# Questions for a Helix-Turn-Helix Surface

The target is a sigma factor-like helix-turn-helix DNA-binding protein from Mycolicibacter.

Target sequence: MTTDDQARLRFDSASSALHRDLTPNRTTVAAALAQLSAEHRTLLHRAYYYGWSTEQIAVDLEIAEGSVKTQLHYALRTLQQTLRDMGPVP

Starting binder: PSMSRSEWDALRRQISEIFRPGAYEDLREYRRAAADPSTSPRTRRRAREGAERVERFLERMARQA

Folding the sequences together gives this model.
Amino acid sequence: MTTDDQARLRFDSASSALHRDLTPNRTTVAAALAQLSAEHRTLLHRAYYYGWSTEQIAVDLEIAEGSVKTQLHYALRTLQQTLRDMGPVP
Amino acid sequence: PSMSRSEWDALRRQISEIFRPGAYEDLREYRRAAADPSTSPRTRRRAREGAERVERFLERMARQA
Repeated sequence: MTTDDQARLRFDSASSALHRDLTPNRTTVAAALAQLSAEHRTLLHRAYYYGWSTEQIAVDLEIAEGSVKTQLHYALRTLQQTLRDMGPVP
Repeated sequence: PSMSRSEWDALRRQISEIFRPGAYEDLREYRRAAADPSTSPRTRRRAREGAERVERFLERMARQA
């Protein structure tokens, strides 16, 4: 339980995926993603990498499904706003 | 004010593209763990589940392309 779960959590970190050196468009989205809270990054990772439903995410994080839906919405809106504010990569 | 459905879909695709390059490395690591005889059968089963999850992600990305 503990060691395997710790490795899985570290392995599943969105920040690992963000360190890859790739094209400017990917770099911009990765930089914006890195500016989100860890909680928002985890939600996006579970939703779009794992492909989990909001119900599955709610069970995994032990929060209400409605809270998952609300927080995913805010995470996506925040990411969009950050991308717009960044413009082209500096 | 609010994003259209198409704008939400485009943003979701951009987020998924961030994960795509790492997915190949993740798959390799999950497959290695699934084949590791030094771990418990439960750990190997969880690794196989992880590999399947990454395979499904890559299939979704292929359909979007």

Every structure here is a computer prediction, and every binding outcome is computed from the interfaces in those predictions, not measured.

## The second helix against Tyr49

What is the net effect on binding when the starting design, our first running best, takes the edit Phe57 to Tyr in its second helix? A net loss, by prediction, so the running best stays as it is. Phe57 packs on the target's Tyr49. Tyr57 still does, and reaches the target's Tyr50 as well. But the pose shifts: the binder's Asp26 loses its hydrogen bond to Tyr49, Arg53 loses its packing on Tyr50, and Arg60 loses its bond to the backbone of Tyr48. The added hydroxyl makes this side chain more polar, and that may suit the spot less well than a plain ring.

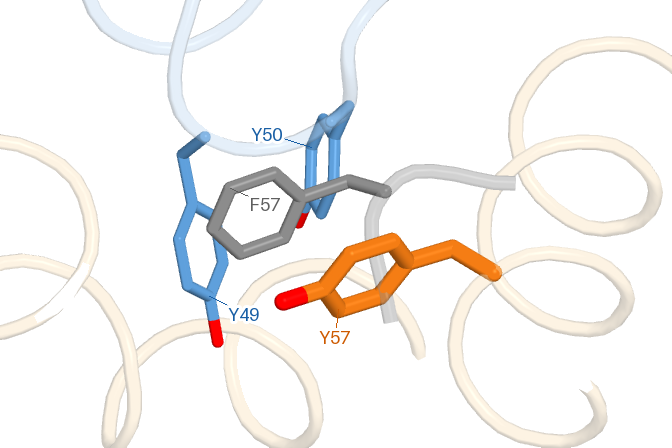
Close-up of Phe57 to Tyr, with the old side chain in gray, the new one in orange and the target's Tyr49 and Tyr50 in blue. Here and below, any dashes link polar atoms that lie close in one sampled model; a bond that most other predictions lack is treated as absent in the text.

Is a triple edit, Ile15 to Val and Tyr30 to Gln in the first helix with Phe57 to Met in the second, likely to make the binder stickier toward the target? No, it is predicted to be much less sticky, and it is set aside. In the running best, Ile15 packs on the target's Leu44, Tyr48 and Leu79, Phe57 covers Tyr49, and Tyr30 only grazes Tyr50. For the edited design the model finds no placement it can trust, so there are no new contacts to read. Two of the edits remove an aromatic ring and the third trims a nonpolar side chain, which may all weaken the hold, but the trio cannot be untangled.

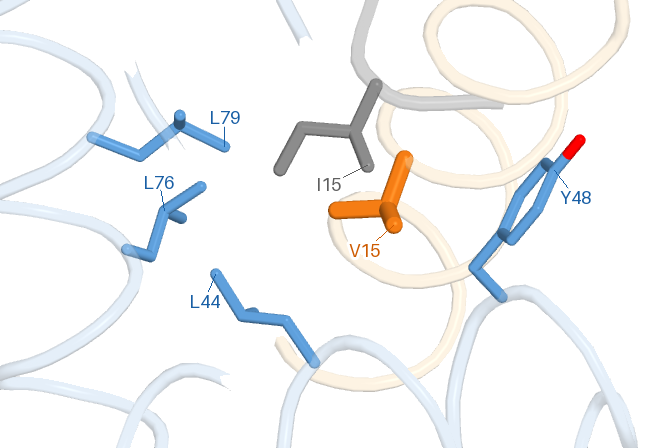
Close-up of Ile15 to Val, with the target's Leu44, Tyr48, Leu76 and Leu79.

## Where the first helix meets Arg20 and Tyr49

Does a design with Pro21 to Glu in the first helix, and Thr43 to Pro and Arg60 to Met in the second, gain or lose affinity compared with the running best? It loses a great deal, the prediction says, and the running best stands. Pro21 lightly touches the target's Arg20 and Arg26, and Thr43 has no steady contact. Arg60 does more, with its side chain hydrogen-bonded to the backbone of Tyr48 and Tyr49. The edited binder has no reliable predicted pose. Methionine's side chain cannot replace those hydrogen bonds, a plausible part of the loss, though the other two edits may share in it.

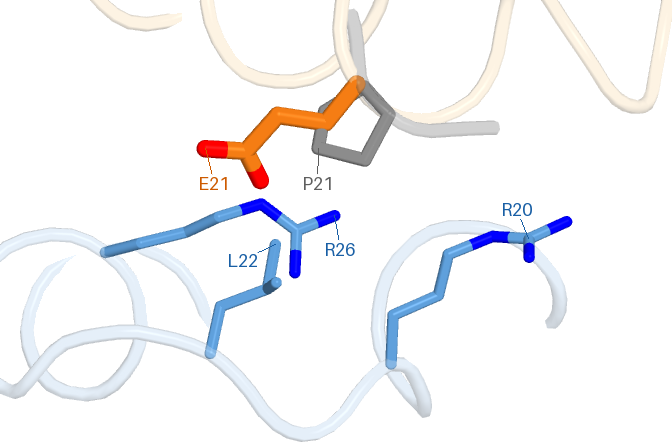
Close-up of Pro21 to Glu, the variant laid onto the earlier design's pose, with the target's Arg20, Leu22 and Arg26.

Does the binder show enhanced affinity over the running best with Glu25 to Lys, Asp26 to Trp and Tyr30 to Phe, all in the first helix? No, its predicted affinity is greatly diminished, and the edits are dropped. Before them, Glu25 forms a salt bridge with the target's Arg20, Asp26 hydrogen-bonds to Tyr49, and Tyr30 brushes Tyr50. Afterward the model cannot settle on a dependable pose. Lysine would set a positive charge where a negative one had paired with Arg20, so repulsion is a reasonable suspicion, but not a proven cause among three edits.

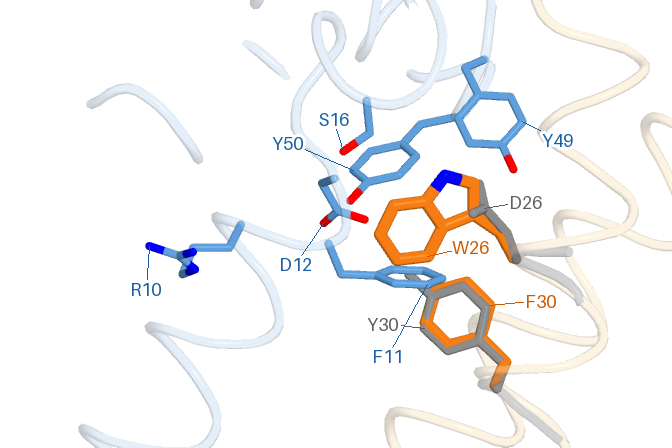
Close-up of Asp26 to Trp and Tyr30 to Phe, the variant laid onto the earlier design's pose, with the target's Arg10, Phe11, Asp12, Ser16, Tyr49 and Tyr50.

## The middle of the first helix, beside Arg26

Please excuse the basic question, but what do Ile15 to Leu, Pro21 to Asp and Glu29 to Ile do to affinity for the target? Together they are predicted to reduce it, and the running best is unchanged. Ile15 packs on the target's Leu44, Tyr48 and Leu79, while Leu15 packs on Leu33 instead. Asp21 keeps only a light touch on Arg26, and residue 29 has no steady contact either way. The pose shifts, and Arg60 loses its bond to the backbone of Tyr48. Leucine and isoleucine are equally greasy and equal in size, so if residue 15 matters here, its shape is the likelier issue.

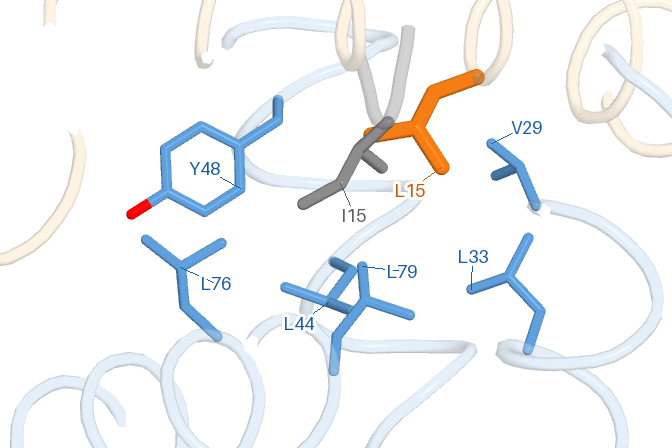
Close-up of Ile15 to Leu, with the target's Val29, Leu33, Leu44, Tyr48, Leu76 and Leu79.

After Glu17 to Pro, a single edit in the first helix, how well does this binder bind? Probably better than before, so Pro17 is carried forward in a new running best. The contacts do not show why. Glu17 lightly touches the target's Arg26, and so does Pro17. Losing an acid beside an arginine might even have looked costly. The pose shifts, and the gain may lie there, but the contacts alone cannot settle it.

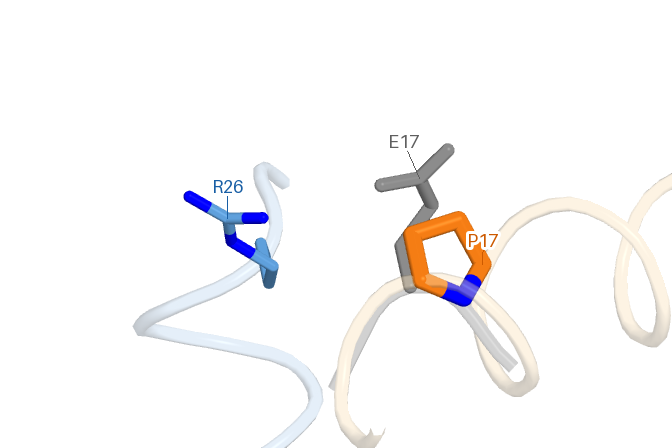
Close-up of Glu17 to Pro, the old binder laid onto the new pose, with the target's Arg26.

What is the net effect on binding when that same position is edited again, Pro17 to Leu? A predicted net loss, so Pro17 stays. Leu17 does gain something, a hydrogen bond from its own backbone to the target's Arg26. Yet the shifted pose also brings the binder's Arg20 close to Arg26. Two positive charges repel, which may outweigh the new bond.

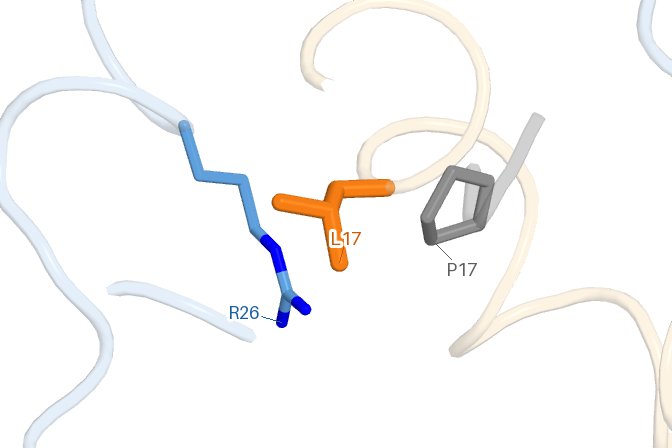
Close-up of Pro17 to Leu, with the target's Arg26.

## Tyr49 again, and the binder's two ends

Is the binder likely to be stickier toward the target with Ala23 to Lys and Glu25 to Gln in the first helix and Phe57 to His in the second? No, it is predicted to be far less sticky, and none of the three is kept. In the running best, Ala23 and Phe57 both pack on the target's Tyr49, while Glu25 now has no steady contact. The edited design yields no pose worth trusting. Lysine and histidine are both more polar than the residues they replace beside Tyr49, a possible reason for the loss, though the edits were not tested apart.

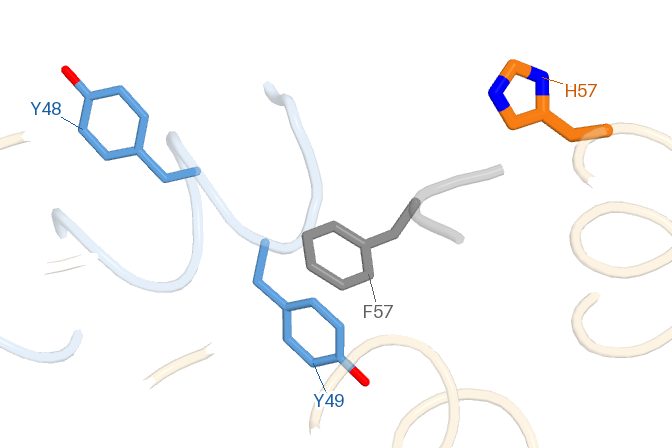
Close-up of Phe57 to His, the variant laid onto the earlier design's pose, with the target's Tyr48 and Tyr49.

Does a design with Met3 to Ile in the opening loop, Leu11 to Gln in the first helix and Arg60 to Ile in the second gain or lose affinity? It loses affinity, according to the prediction, and the running best holds. Met3 lightly touches the target's His73, Leu76 and Gln80, but Ile3 touches only His73. Gln11 keeps Leu11's packing on Leu76 and adds a hydrogen bond to Gln80. Arg60 had been bonded to the backbone of Tyr49, and Ile60 has no steady contact at all. Isoleucine's side chain cannot hydrogen-bond, so that loss may weigh more than the gain at residue 11.

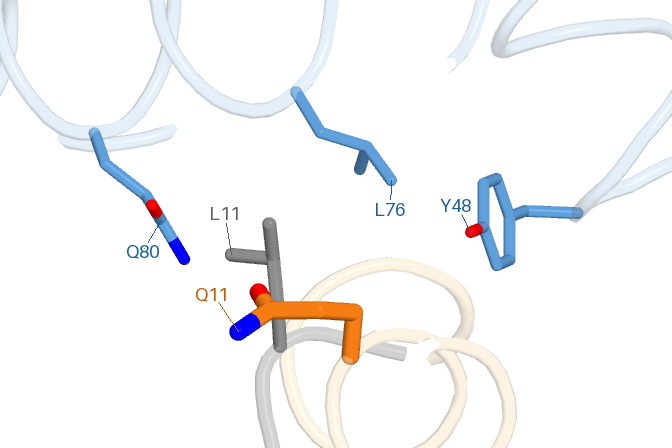
Close-up of Leu11 to Gln, the old binder laid onto the new pose, with the target's Tyr48, Leu76 and Gln80.

Does the binder show enhanced affinity with Arg12 to Leu and Pro17 to Ala in the first helix and Phe57 to Trp in the second? No, diminished, by prediction, and the edits are not kept. Leu12 still packs on the target's Tyr48, and Ala17 still grazes Arg26. Trp57 looks richer than Phe57: it packs on Tyr49 and Tyr50 and hydrogen-bonds to the backbone of Tyr49. Around it, however, Ile15 loses Tyr48, Arg53 loses Tyr50, and Asp26 trades its bond to Tyr49 for a salt bridge with the target's Arg46. Tryptophan is bulkier than phenylalanine and may disturb its neighbors, though three edits came together.

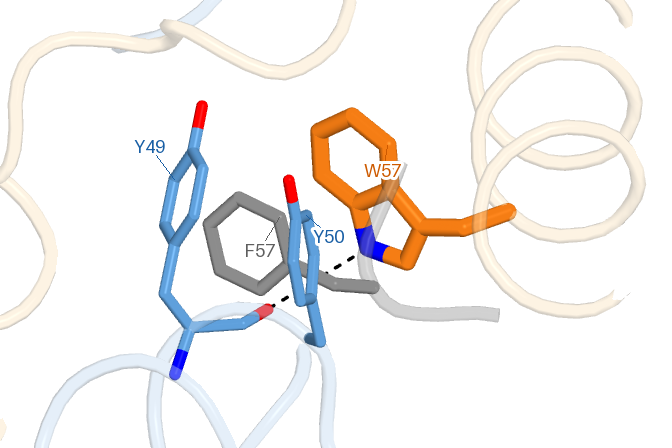
Close-up of Phe57 to Trp, the old binder laid onto the new pose, with the target's Tyr49 and Tyr50.

## The first helix along Tyr48 and Val29

What do Arg12 to Lys, Gln14 to Leu and Ser16 to Gln, all in the first helix, do to affinity for the target? They are predicted to raise it, and all three go forward in a new running best. Lys12 packs on the target's Tyr48 just as Arg12 did. Gln14 had only light contact with Pro24, Val29 and Leu83, while Leu14 packs firmly on Val29. Gln16 keeps Ser16's hydrogen bond to the backbone of Tyr48 and also packs on that residue. A nonpolar side chain facing valine is a sensible match, but the credit belongs to the trio.

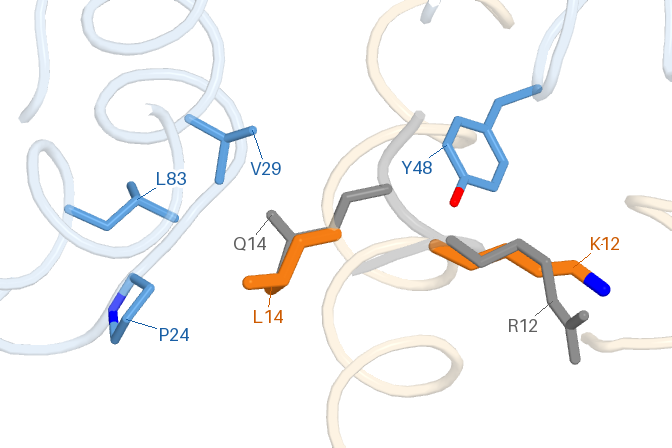
Close-up of Gln14 to Leu and Arg12 to Lys, with the target's Pro24, Val29, Tyr48 and Leu83.

After Ile18 to Gln, Ala23 to Phe and Glu25 to Asp, again all in the first helix, how well does this binder bind? Probably much less well than before, so the running best remains. Ile18 packs on the target's Arg26, Val29, Ala30 and Leu33, while Gln18 keeps only Val29 and Leu33. Phe23 adds Tyr50 to Ala23's contact with Tyr49. Asp25 loses Glu25's packing on Arg10, and Gln16 loses its bond to the backbone of Tyr48. A polar amide among mostly nonpolar neighbors is one likely cost.

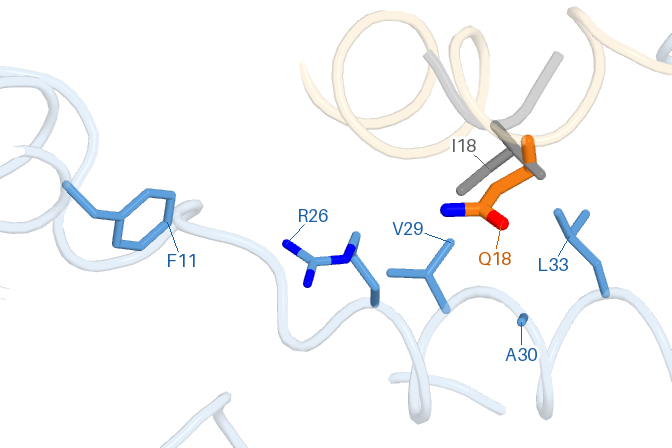
Close-up of Ile18 to Gln, with the target's Phe11, Arg26, Val29, Ala30 and Leu33.

## From the start of the first helix to its middle

What is the net effect on binding of Glu7 to Arg, near the start of the first helix? A large net loss, by prediction, and Glu7 stays. Glu7 barely reaches the target's Gln80, whereas Arg7 sits close to Arg84, like charge facing like. The pose shifts too: Met3 loses Arg77, Leu11 loses Gln80 and Ile15 loses Leu79, despite new contacts for Trp8, Gln16 and Phe19. Since this edit stands alone, the loss is its own, and charge repulsion is the likely reason.

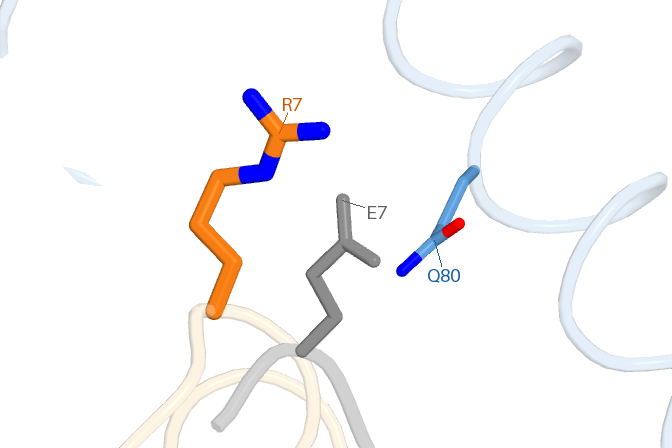
Close-up of Glu7 to Arg, with the target's Gln80.

Is the binder likely to be stickier with Pro17 to Leu, Ile18 to Val and Arg20 to Leu? Yes, it is predicted to be stickier, and all three edits enter the running best. Leu17 now packs on the target's Arg26. Val18 lets go of Arg26 but keeps Val29, Ala30 and Leu33. Arg20 had sat near Arg26, and Leu20, which has no steady contact, takes that positive charge away. Leu17 lost when tried alone, with the binder's Arg20 still present, so easing this repulsion may be what helps. No test separates the three.

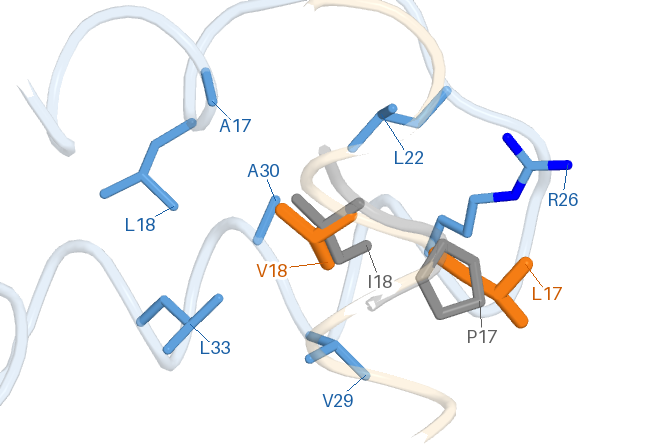
Close-up of Ile18 to Val and Pro17 to Leu, the old binder laid onto the new pose, with the target's Ala17, Leu18, Leu22, Arg26, Val29, Ala30 and Leu33.

Does the binder gain or lose affinity with Pro1 to Ser, at the very tip of its opening loop? Neither: affinity is predicted to be about the same, and the edit is not carried forward. Pro1 has no steady contact, and Ser1 only grazes the target's Arg77. So slight a touch gives little reason to expect a change.

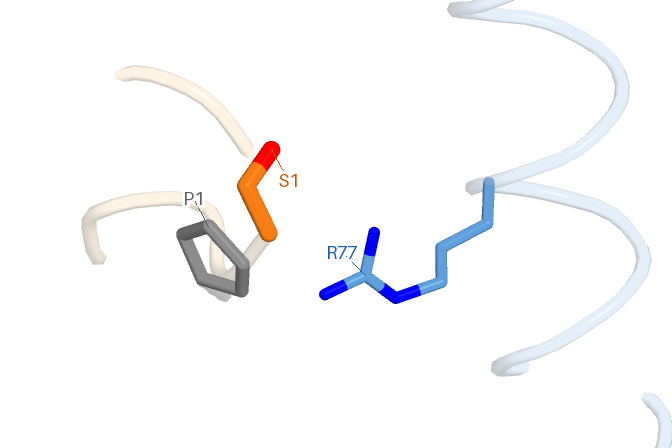
Close-up of Pro1 to Ser, with the target's Arg77.

Does the binder show enhanced affinity when Pro1 to Ser is joined by Met3 to Leu and Ile15 to Ala? No, its predicted affinity is greatly diminished, and the running best stays. Ser1 has no steady contact, and Leu3 packs on the target's Gln80 just as Met3 did. Ile15 packs on Leu44, Tyr48 and Leu79, but Ala15 only grazes Val29, Leu33 and Leu79. Alanine is much smaller, so lost nonpolar contact at residue 15 is the likeliest reason.

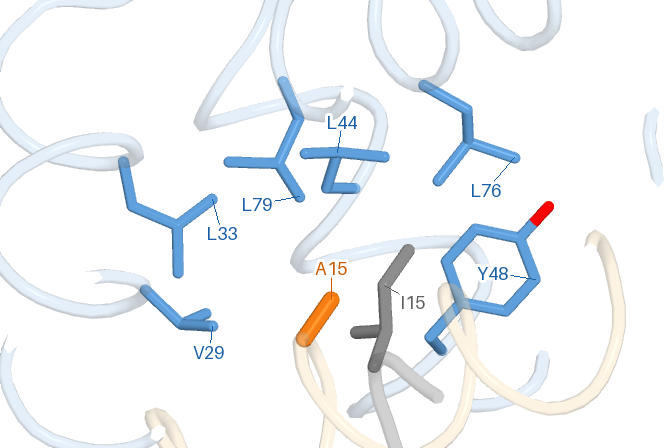
Close-up of Ile15 to Ala, with the target's Val29, Leu33, Leu44, Tyr48, Leu76 and Leu79.

The overall best is therefore the design that took in Leu17, Val18 and Leu20, on top of Lys12, Leu14 and Gln16. It is predicted to bind far better than the starting design.

Final binder: PSMSRSEWDALKRLIQLVFLPGAYEDLREYRRAAADPSTSPRTRRRAREGAERVERFLERMARQA

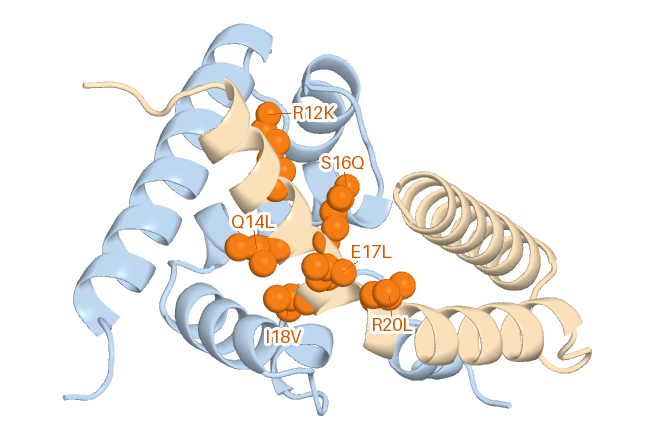
The whole final complex, with the target in pale blue, the binder in pale orange and the side chains that differ from the start as orange spheres.

## What this target wants from a binder

The predictions favor a first helix with a nonpolar stripe. Leu11, Leu14, Ile15 and Val18 lie along the target's Val29, Ala30, Leu33, Leu44, Leu76 and Leu79. Residue 15 looks demanding: valine, leucine and alanine all appeared in losing designs, though never alone. Residue 18 accepts isoleucine or valine, while glutamine came with a large loss in a group of edits.

Around Tyr48 and Tyr49, the predictions favor mixed chemistry. Lys12 and Gln16 suit Tyr48. Phe57 suits Tyr49: tyrosine lost on its own, and tryptophan, methionine and histidine lost in company. Arg60 is worth keeping for its hydrogen bond to the backbone of Tyr49, since both designs that replaced it lost, again among other edits. Asp26 adds a hydrogen bond to Tyr49 itself.

Charge needs the most care, because the target presents several arginines. An acid at residue 25 can pair with Arg20. Added positive charge is best avoided near Arg84, where Glu7 to Arg lost badly by itself, and probably near Arg26, where leucine at residue 17 succeeded only in a design that also removed the binder's Arg20. The tip of the loop, at residue 1, seems free to vary.